Side-chain changes in a helical minibinder for a Bacillus ESAT-6-like protein

The only tryptophan of the target, an ESAT-6-like protein from an unclassified Bacillus, lay in a loop beside an otherwise largely helical binding site. The starting design, an 81-residue minibinder, laid two helices along this site, with nonpolar contacts bordered by a few polar ones. All structures were modeled, and the effects on binding are computed estimates that have not been tested by experiment.

Target sequence: MNKLKVDIAQLEKTASKLTQQAKDCEAIYNQLVTLTGSTGSAWEGEDSLAFVAQIKGPLDDLHKMQSTMKEYAEFLQYSSKTYRDAQQDIIAAAKSL

Starting binder sequence: MEEERKAIIAFEKMEELLNKLRKKFKMMKDFLEEAIKELKPDPENEAVKRAFKFILEYLDKHDKLYDKYNEMKGFIENEED

Here is the predicted structure of the unmutated complex.
């Protein structure tokens, strides 16, 4: 006998927590990018410009990876809704028998 | 020097922001693991493997970037001369 039941409520709660953390991360990345740029301008010199040029790519990579986690959170919310809708359809079908 | 001190303070703030990001991403990792457990996928599932590999890659790239920020702060503190 297979256990196929998904805890939809727990999945929805976990997806919501993941979504909130992803939003927090995006705000922090924006602060970091702004501060890095303004520090590069205020701390004048060739070393500052070289540093900013050196880290821009890696910083963009982290931002893309954080955005991917946000997409996972959205997928989990969509998946939980899909499971909930399918469960209701099964219940409705059973009642019609 | 005043400009160098301002730069050091700014780098300390940037390191703080990076540390916050690392903590948040670790929390997101834990929540993703919880969600995957609730979906009860086969441990050999490629989507599960890909998600964990992605998390490990993020942490590695994050730590390398953090080291670059810290290295530059150290350079400013020592005024390489």
């Amino acid at each position: 006998m297979n256990k196929l039941k998904v805890d939809i409520a727990q999945l929805e709660k976990t997806a919501s927590k993941l979504t909130q953390q992803a939003k927090d991360c995006e705000a922090i990345y924006n602060q970091l990018v702004t501060l890095t740029g303004s520090t590069g301008s205020a701390w004048e010199g060739e070393d500052s410009l070289a540093f900013v040029a050196q880290i821009k790519g890696p910083l963009d990579d982290l931002h893309k990876m954080q955005s991917t986690m946000k997409e996972y959170a959205e997928f989990l919310q969509y998946s939980s809704k899909t499971y909930r809708d399918a469960q209701q359809d099964i219940i409705a079908a059973a009642k019609s028998l | 020097m005043e400009e160098e001190r301002k730069a050091i303070i700014a780098f300390e703030k940037m390191e703080e922001l990076l540390n916050k990001l690392r903590k948040k991403f670790k929390m997101m990792k834990d929540f993703l693991e919880e969600a995957i457990k609730e979906l009860k996928p086969d441990p050999e599932n490629e989507a599960v493997k890909r998600a964990f590999k992605f998390i490990l890659e993020y942490l590695d790239k994050h730590d390398k970037l953090y080291d670059k920020y810290n290295e530059m702060k150290g350079f400013i503190e020592n005024e390489e001369d």

Every change was made in the binder. Each mutant was built from the running best, initially the starting design, and compared with it.

1. Glu34His gave a far poorer predicted binder. Glu34, on the first helix, had formed a hydrogen bond with target Thr14, and the mutant could not be placed on the target with confidence. Histidine can also form hydrogen bonds, but its ring may have lacked the reach or geometry of the flexible carboxylate side chain. The change was dropped.

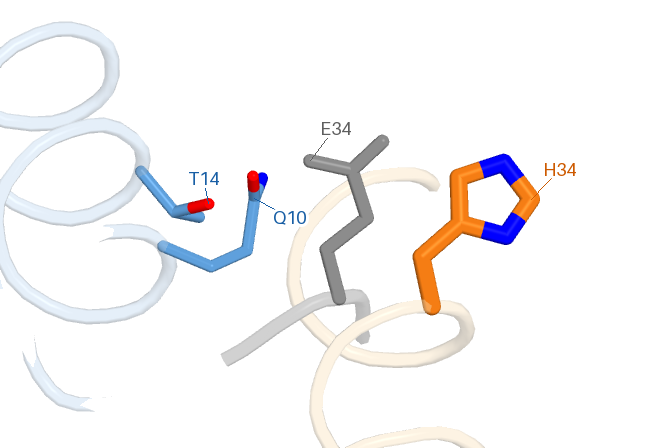
Glu34His near target Gln10 and Thr14, with the mutant overlaid on the earlier pose; in the close-ups, old side chains are gray, new ones orange and target residues blue. Each close-up shows one of several predicted models, with close polar atoms joined by dashes; the discussion ignores those that don't recur across predictions.

2. Met14Ala was predicted to be very harmful and was discarded. From the first helix, Met14 had reached target Leu32, Leu35, Thr36 and Thr39. No reliable pose emerged with alanine, whose methyl group was probably too short to fill the space among these side chains.

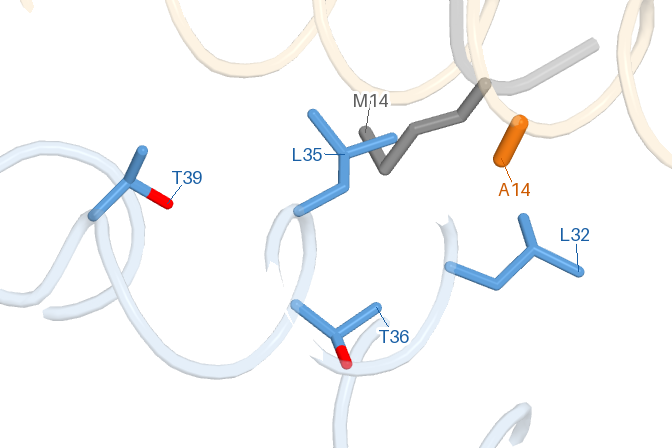
Met14Ala with target Leu32, Leu35, Thr36 and Thr39.

3. Tyr58Pro + Leu65Gln + Lys68Phe made a much poorer predicted binder, with no dependable pose, and was rejected. On the second helix, Tyr58 had hydrogen-bonded to target Tyr29 and touched target Leu62 and Met65. Binder Leu65 had covered target Ile55, Pro58, Leu59 and Leu62, while binder Lys68 had rested on target Gln54 and Ile55. Proline tends to disrupt helices and glutamine is a polar replacement for a greasy contact, but neither could be blamed individually.

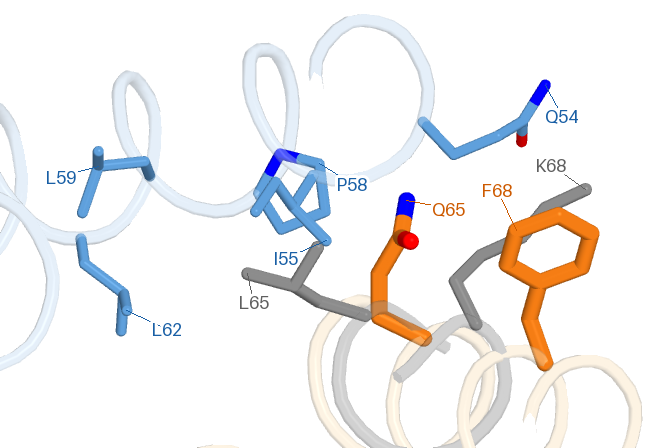
Leu65Gln and Lys68Phe with target Gln54, Ile55, Pro58, Leu59 and Leu62.

4. Met14Ser was predicted to be severely harmful, so methionine stayed. As with alanine, no trustworthy complex was obtained. Both replacements were too small to span target Leu32, Leu35, Thr36 and Thr39, suggesting that this position needed nonpolar bulk, for which a hydroxyl was no substitute.

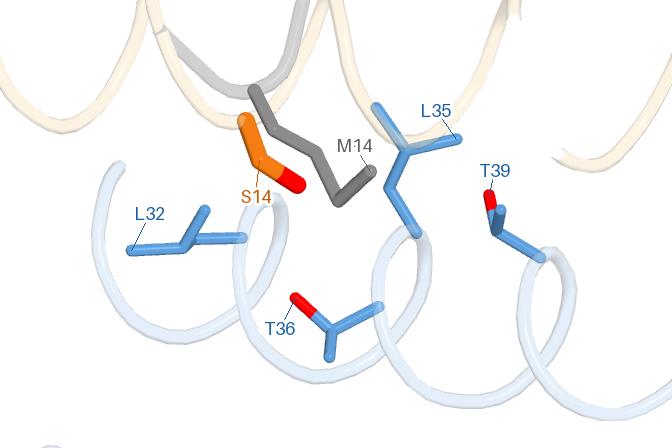
Met14Ser overlaid on the earlier pose, with target Leu32, Leu35, Thr36 and Thr39.

5. Lys24Ala + Leu39Asp + Glu57Gln yielded a far poorer predicted binder and was set aside. Lys24, on the first helix, had made a salt bridge with target Asp24, a hydrogen bond with Gln21 and a contact with Cys25. Leu39, in the binder's loop, had lain against target Leu11 and Tyr83, whereas Glu57 had only grazed target Met65. The mutant's placement was uncertain. Either the lost charge pair or the carboxylate at a nonpolar contact could have been responsible.

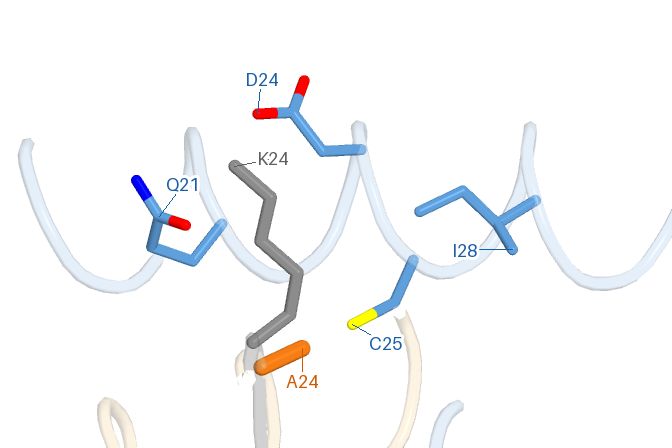
Lys24Ala overlaid on the earlier pose, with target Gln21, Asp24, Cys25 and Ile28.

6. Phe25Leu + Lys61Asp + Leu65Val was predicted to be highly harmful and was not kept. Binder Phe25 had met target Gln66 and Met69, and binder Lys61 had brushed target Asp61, Leu62 and Met65. The mutant shrank the nonpolar side chains at binder positions 25 and 65 and put an acid near target Asp61. Looser packing and charge repulsion were both plausible, but no credible pose was available to distinguish them.

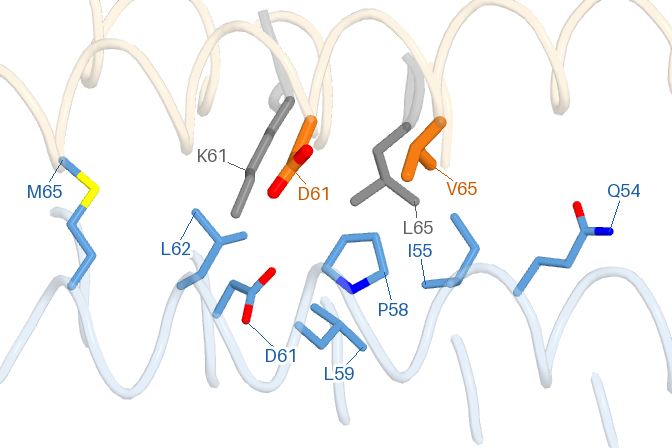
Leu65Val and Lys61Asp with target Gln54, Ile55, Pro58, Leu59, Asp61, Leu62 and Met65.

7. Lys24Leu produced a much poorer predicted binder, and the lysine was retained. Leucine offered hydrocarbon surface but could neither pair with target Asp24 nor donate a hydrogen bond to target Gln21, and the complex could not be modeled reliably. This single change suggested that the charged tip of the lysine mattered, beyond any packing by its stem.

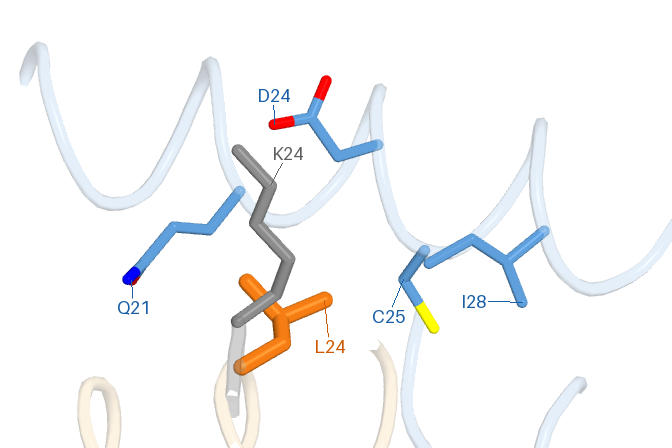
Lys24Leu with target Gln21, Asp24, Cys25 and Ile28.

8. Leu17Ala was predicted to be very harmful and was abandoned. Leu17, on the first helix, had nestled against target Ile28, Gln31 and Leu32. The mutant had no well-defined pose, presumably because truncation removed most of the side chain covering this largely hydrophobic patch.

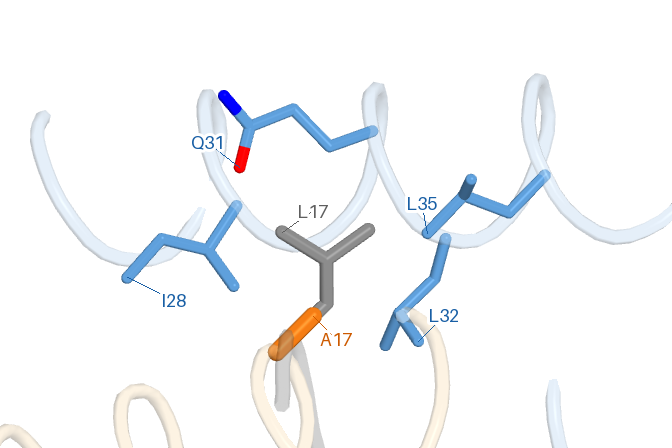
Leu17Ala with target Ile28, Gln31, Leu32 and Leu35.

9. Leu17Phe + Ala35Glu + Glu38Trp was a far poorer predicted binder and went no further. Near the end of the first helix, Ala35 had touched target Leu76, and Glu38 had sat against target Gln10, close to the like charge of Asp7. Removing that repulsion did not rescue the combination, whose position on the target was unresolved. The larger rings may have crowded the interface, or Glu35 may have been ill suited to a leucine neighbor.

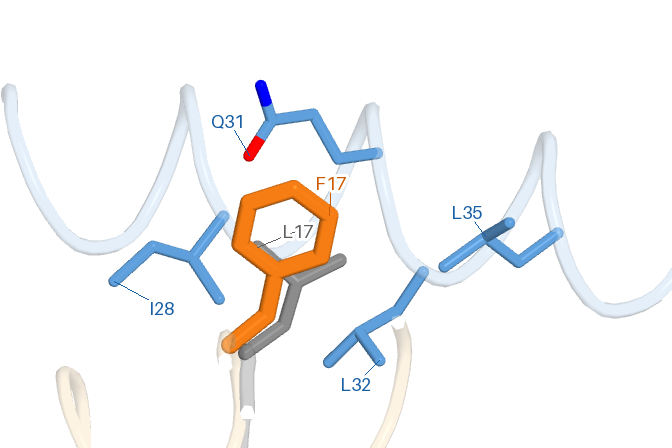
Leu17Phe with target Ile28, Gln31, Leu32 and Leu35.

10. Leu17Trp + Ala35Gly + Glu57Val was predicted to be strongly harmful, leaving the starting design as the running best. Again no reliable pose was found. Together with the alanine and phenylalanine mutants, this was consistent with target Ile28, Gln31 and Leu32 preferring a leucine-sized partner. However, glycine and valine both favor helices less than the residues they replaced, so the tryptophan need not have been the cause.

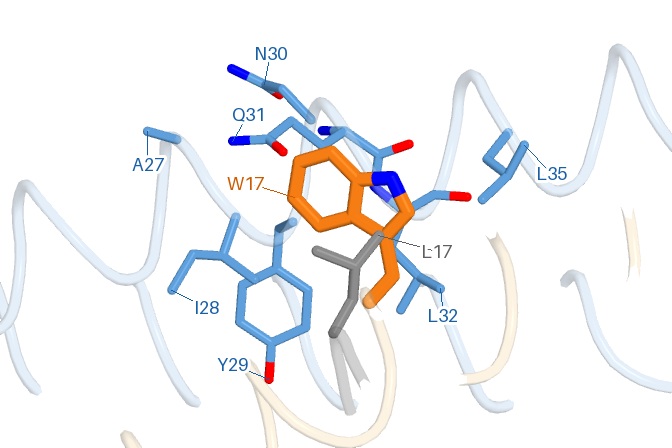
Leu17Trp overlaid on the earlier pose, with target residues Ala27 through Leu32 and Leu35.

11. Glu3Gly + Lys20Arg + Met72Asn gave a better predicted binder and became the running best. On the first helix, position 3 remained marginal, skimming target Glu44 instead of Ala42, while Arg20 settled against target Ile28, which the lysine had hardly reached. On the second helix, Met72 had contacted target Trp43 and Phe51; Asn72 instead hydrogen-bonded to the backbone of target Gln54. The pose shifted: binder Ala10 gained target Trp43, binder Met14 exchanged target Leu32 and Thr39 for Phe51, and binder Leu32 replaced Phe31 against target Leu18. The new hydrogen bond and repacking may both have helped, but no single change could be credited.

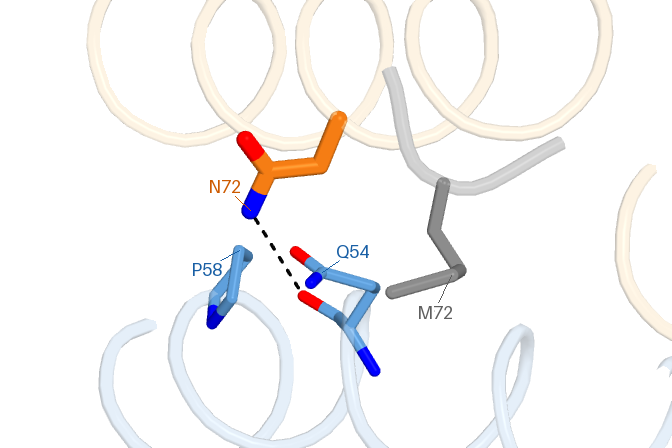
Met72Asn with target Gln54 and Pro58, the previous binder overlaid on the mutant's pose.

12. Tyr58Leu was predicted to be very harmful and was rejected. In the running best, binder Tyr58 lay across target Met65, Thr68, Met69 and Tyr72 and hydrogen-bonded to Thr68. Leucine reached only target Leu62 and Met65. The binder moved, gaining contacts through Ala51 and Phe54 but losing the hydrogen bond from its Glu38 to target Gln10. The tyrosine's broad ring and hydroxyl probably helped hold the second helix in place.

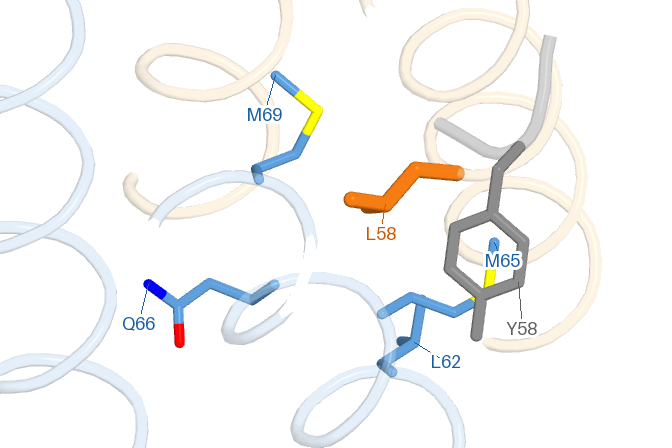
Tyr58Leu with target Leu62, Met65, Gln66 and Met69, the previous binder overlaid on the mutant's pose.

13. Asn45Val made a far poorer predicted binder and was dropped. Asn45, near the beginning of the second helix, had hydrogen-bonded to the backbone of target Asp7, in a loop. Valine's side chain cannot make that bond, a likely reason why the mutant had no convincing placement.

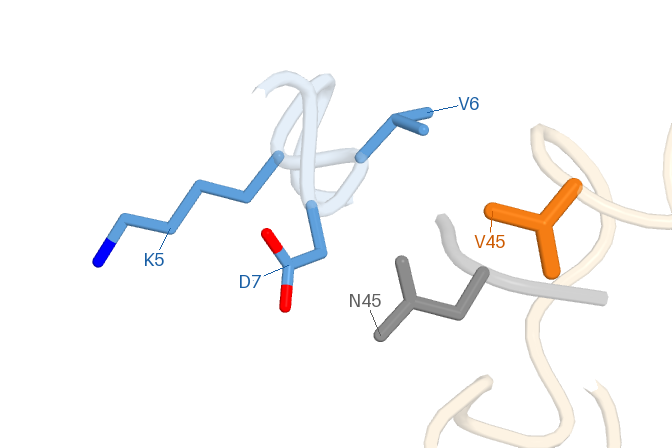
Asn45Val with target Lys5, Val6 and Asp7.

14. Leu21Ala + Leu39Phe + Ile55Leu was predicted to be severely harmful and was not carried forward. Binder Leu21 had contacted target Cys25 and Ile28, binder Leu39 target Asp7 and Gln10, and binder Ile55 target Met69, Tyr72 and Leu76. Although all the replacements were nonpolar, the pose became uncertain. A cavity at position 21 was one possible cause, and a poor fit at either other position was another.

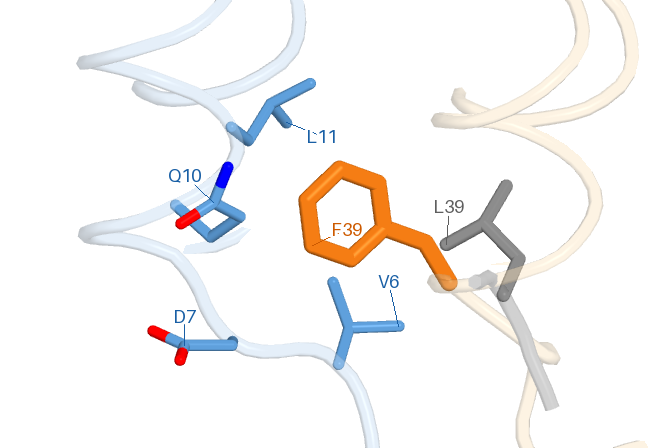
Leu39Phe with target Val6, Asp7, Gln10 and Leu11.

15. Leu17Met + Tyr58Ile + Ile76Leu resulted in a much poorer predicted binder and was discarded. Met17 preserved the contacts with target Ile28, Gln31 and Leu32. Ile58 kept target Met65 and Met69 but lost Tyr72 and Thr68, including the hydrogen bond, while binder position 76 moved from target Phe51 and Gln54 to Trp43 and Asp47. In the shifted pose, binder Lys61 formed a salt bridge with target Asp61, but binder Glu38 lost its hydrogen bond to target Gln10. The resemblance to Tyr58Leu made loss of the tyrosine the leading suspect.

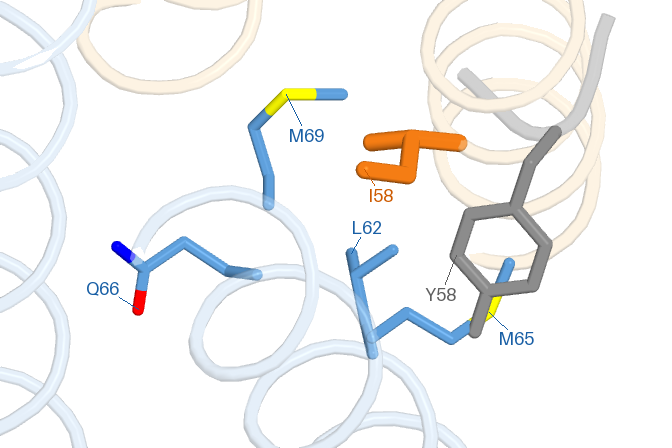
Tyr58Ile with target Leu62, Met65, Gln66 and Met69, the previous binder overlaid on the mutant's pose.

16. Leu65Ile was predicted to be helpful, and this mutant became the running best. Binder Leu65 had by then been touching target Asp61 and Leu62; isoleucine kept both and added target Pro58 and Met65. Binder Tyr69 also gained target Pro58, while binder Phe25 lost target Gln66. Branching nearer the backbone at unchanged size apparently suited this surface. The earlier valine had similar branching but less bulk and, like the glutamine, had come with other changes in a different pose.

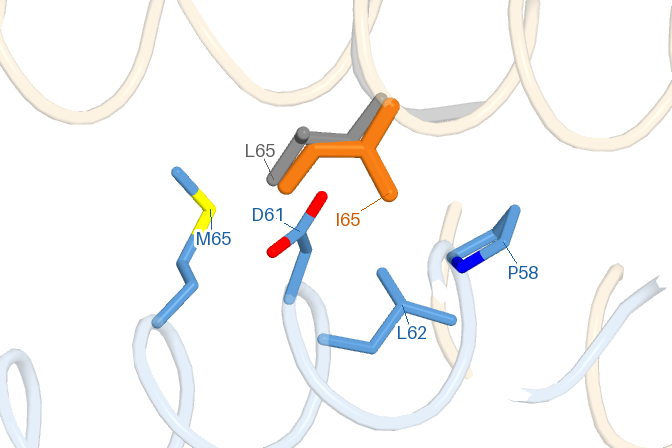
Leu65Ile with target Pro58, Asp61, Leu62 and Met65.

17. Ala10Asn + Lys24Val + Val48Ala was a far poorer predicted binder, lacked a reliable pose and was set aside. Binder Ala10 had lain against target Trp43, and binder Val48 against target Leu11. As in the other Lys24 mutants, the partner for target Asp24 and Gln21 was gone. That loss may have sufficed, although a polar residue beside the tryptophan or reduced packing at position 48 could have contributed.

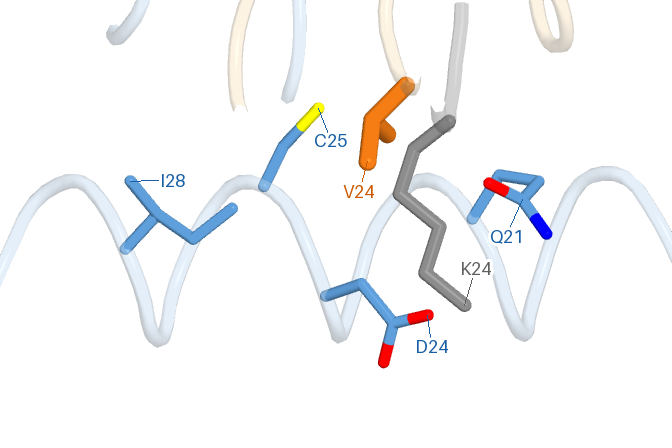
Lys24Val with target Gln21, Asp24, Cys25 and Ile28.

18. Met27Gln + Met28Ser + Arg50Glu was predicted to be harmless but offered no clear gain, so the running best stood. On the first helix, Gln27 hydrogen-bonded to target Gln21, which Met27 had only brushed, while binder Lys24 lost its own bond to that residue. Ser28 gave up most of the methionine's packing against target Leu18, Gln21, Ala22 and Met69. Binder Phe25 picked up target Met69, and binder Phe31 target Thr14 and Leu18, perhaps in compensation. Position 50 had no consistent target contact in either form.

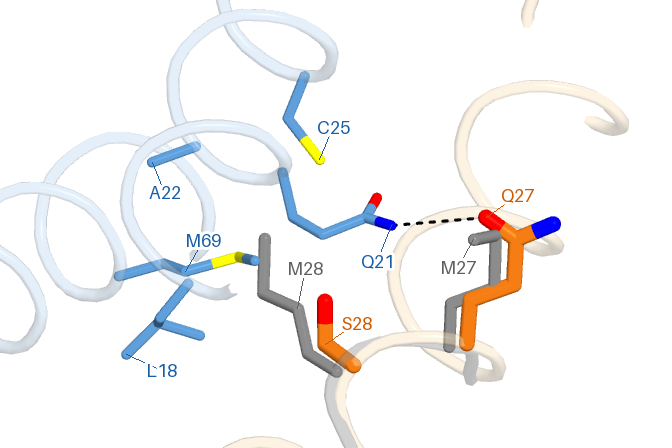
Met28Ser and Met27Gln with target Leu18, Gln21, Ala22, Cys25 and Met69.

The best design overall was mutant 16, which carried Glu3Gly + Lys20Arg + Leu65Ile + Met72Asn. It was a far better predicted binder than the starting design, and its interface was modeled with confidence.

Final binder sequence: MEGERKAIIAFEKMEELLNRLRKKFKMMKDFLEEAIKELKPDPENEAVKRAFKFILEYLDKHDKIYDKYNENKGFIENEED

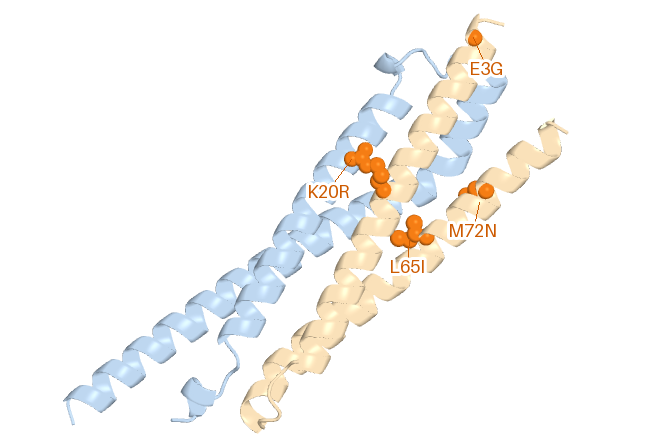
The final complex, with the target pale blue, the binder pale orange and the side chains that differ from the start as orange spheres.

For this target, the predictions favored a well-filled nonpolar interface. Binder Met14 supplied a long side chain for target Leu35, Phe51 and Ile55, and Leu17 a medium one for target Ile28 and Leu32. On the second helix, they favored tyrosine at position 58, covering target Met65, Met69 and Tyr72 while hydrogen-bonding to Thr68, and isoleucine at position 65, against target Pro58 and Leu62.

The favored polar anchors were binder Lys24 for target Asp24 and Gln21, and binder Asn45 for the backbone of target Asp7. Glutamate was preferred to histidine at position 34, although its bond to target Thr14 was not evident in the final model. Binder Arg20 and Asn72 were supported only as part of a group. The predictions argued against truncating binder positions 14 and 17, replacing Tyr58 with an aliphatic residue, or making Lys24 or Asn45 nonpolar, whereas binder positions 27, 28 and 50 tolerated the combination tried.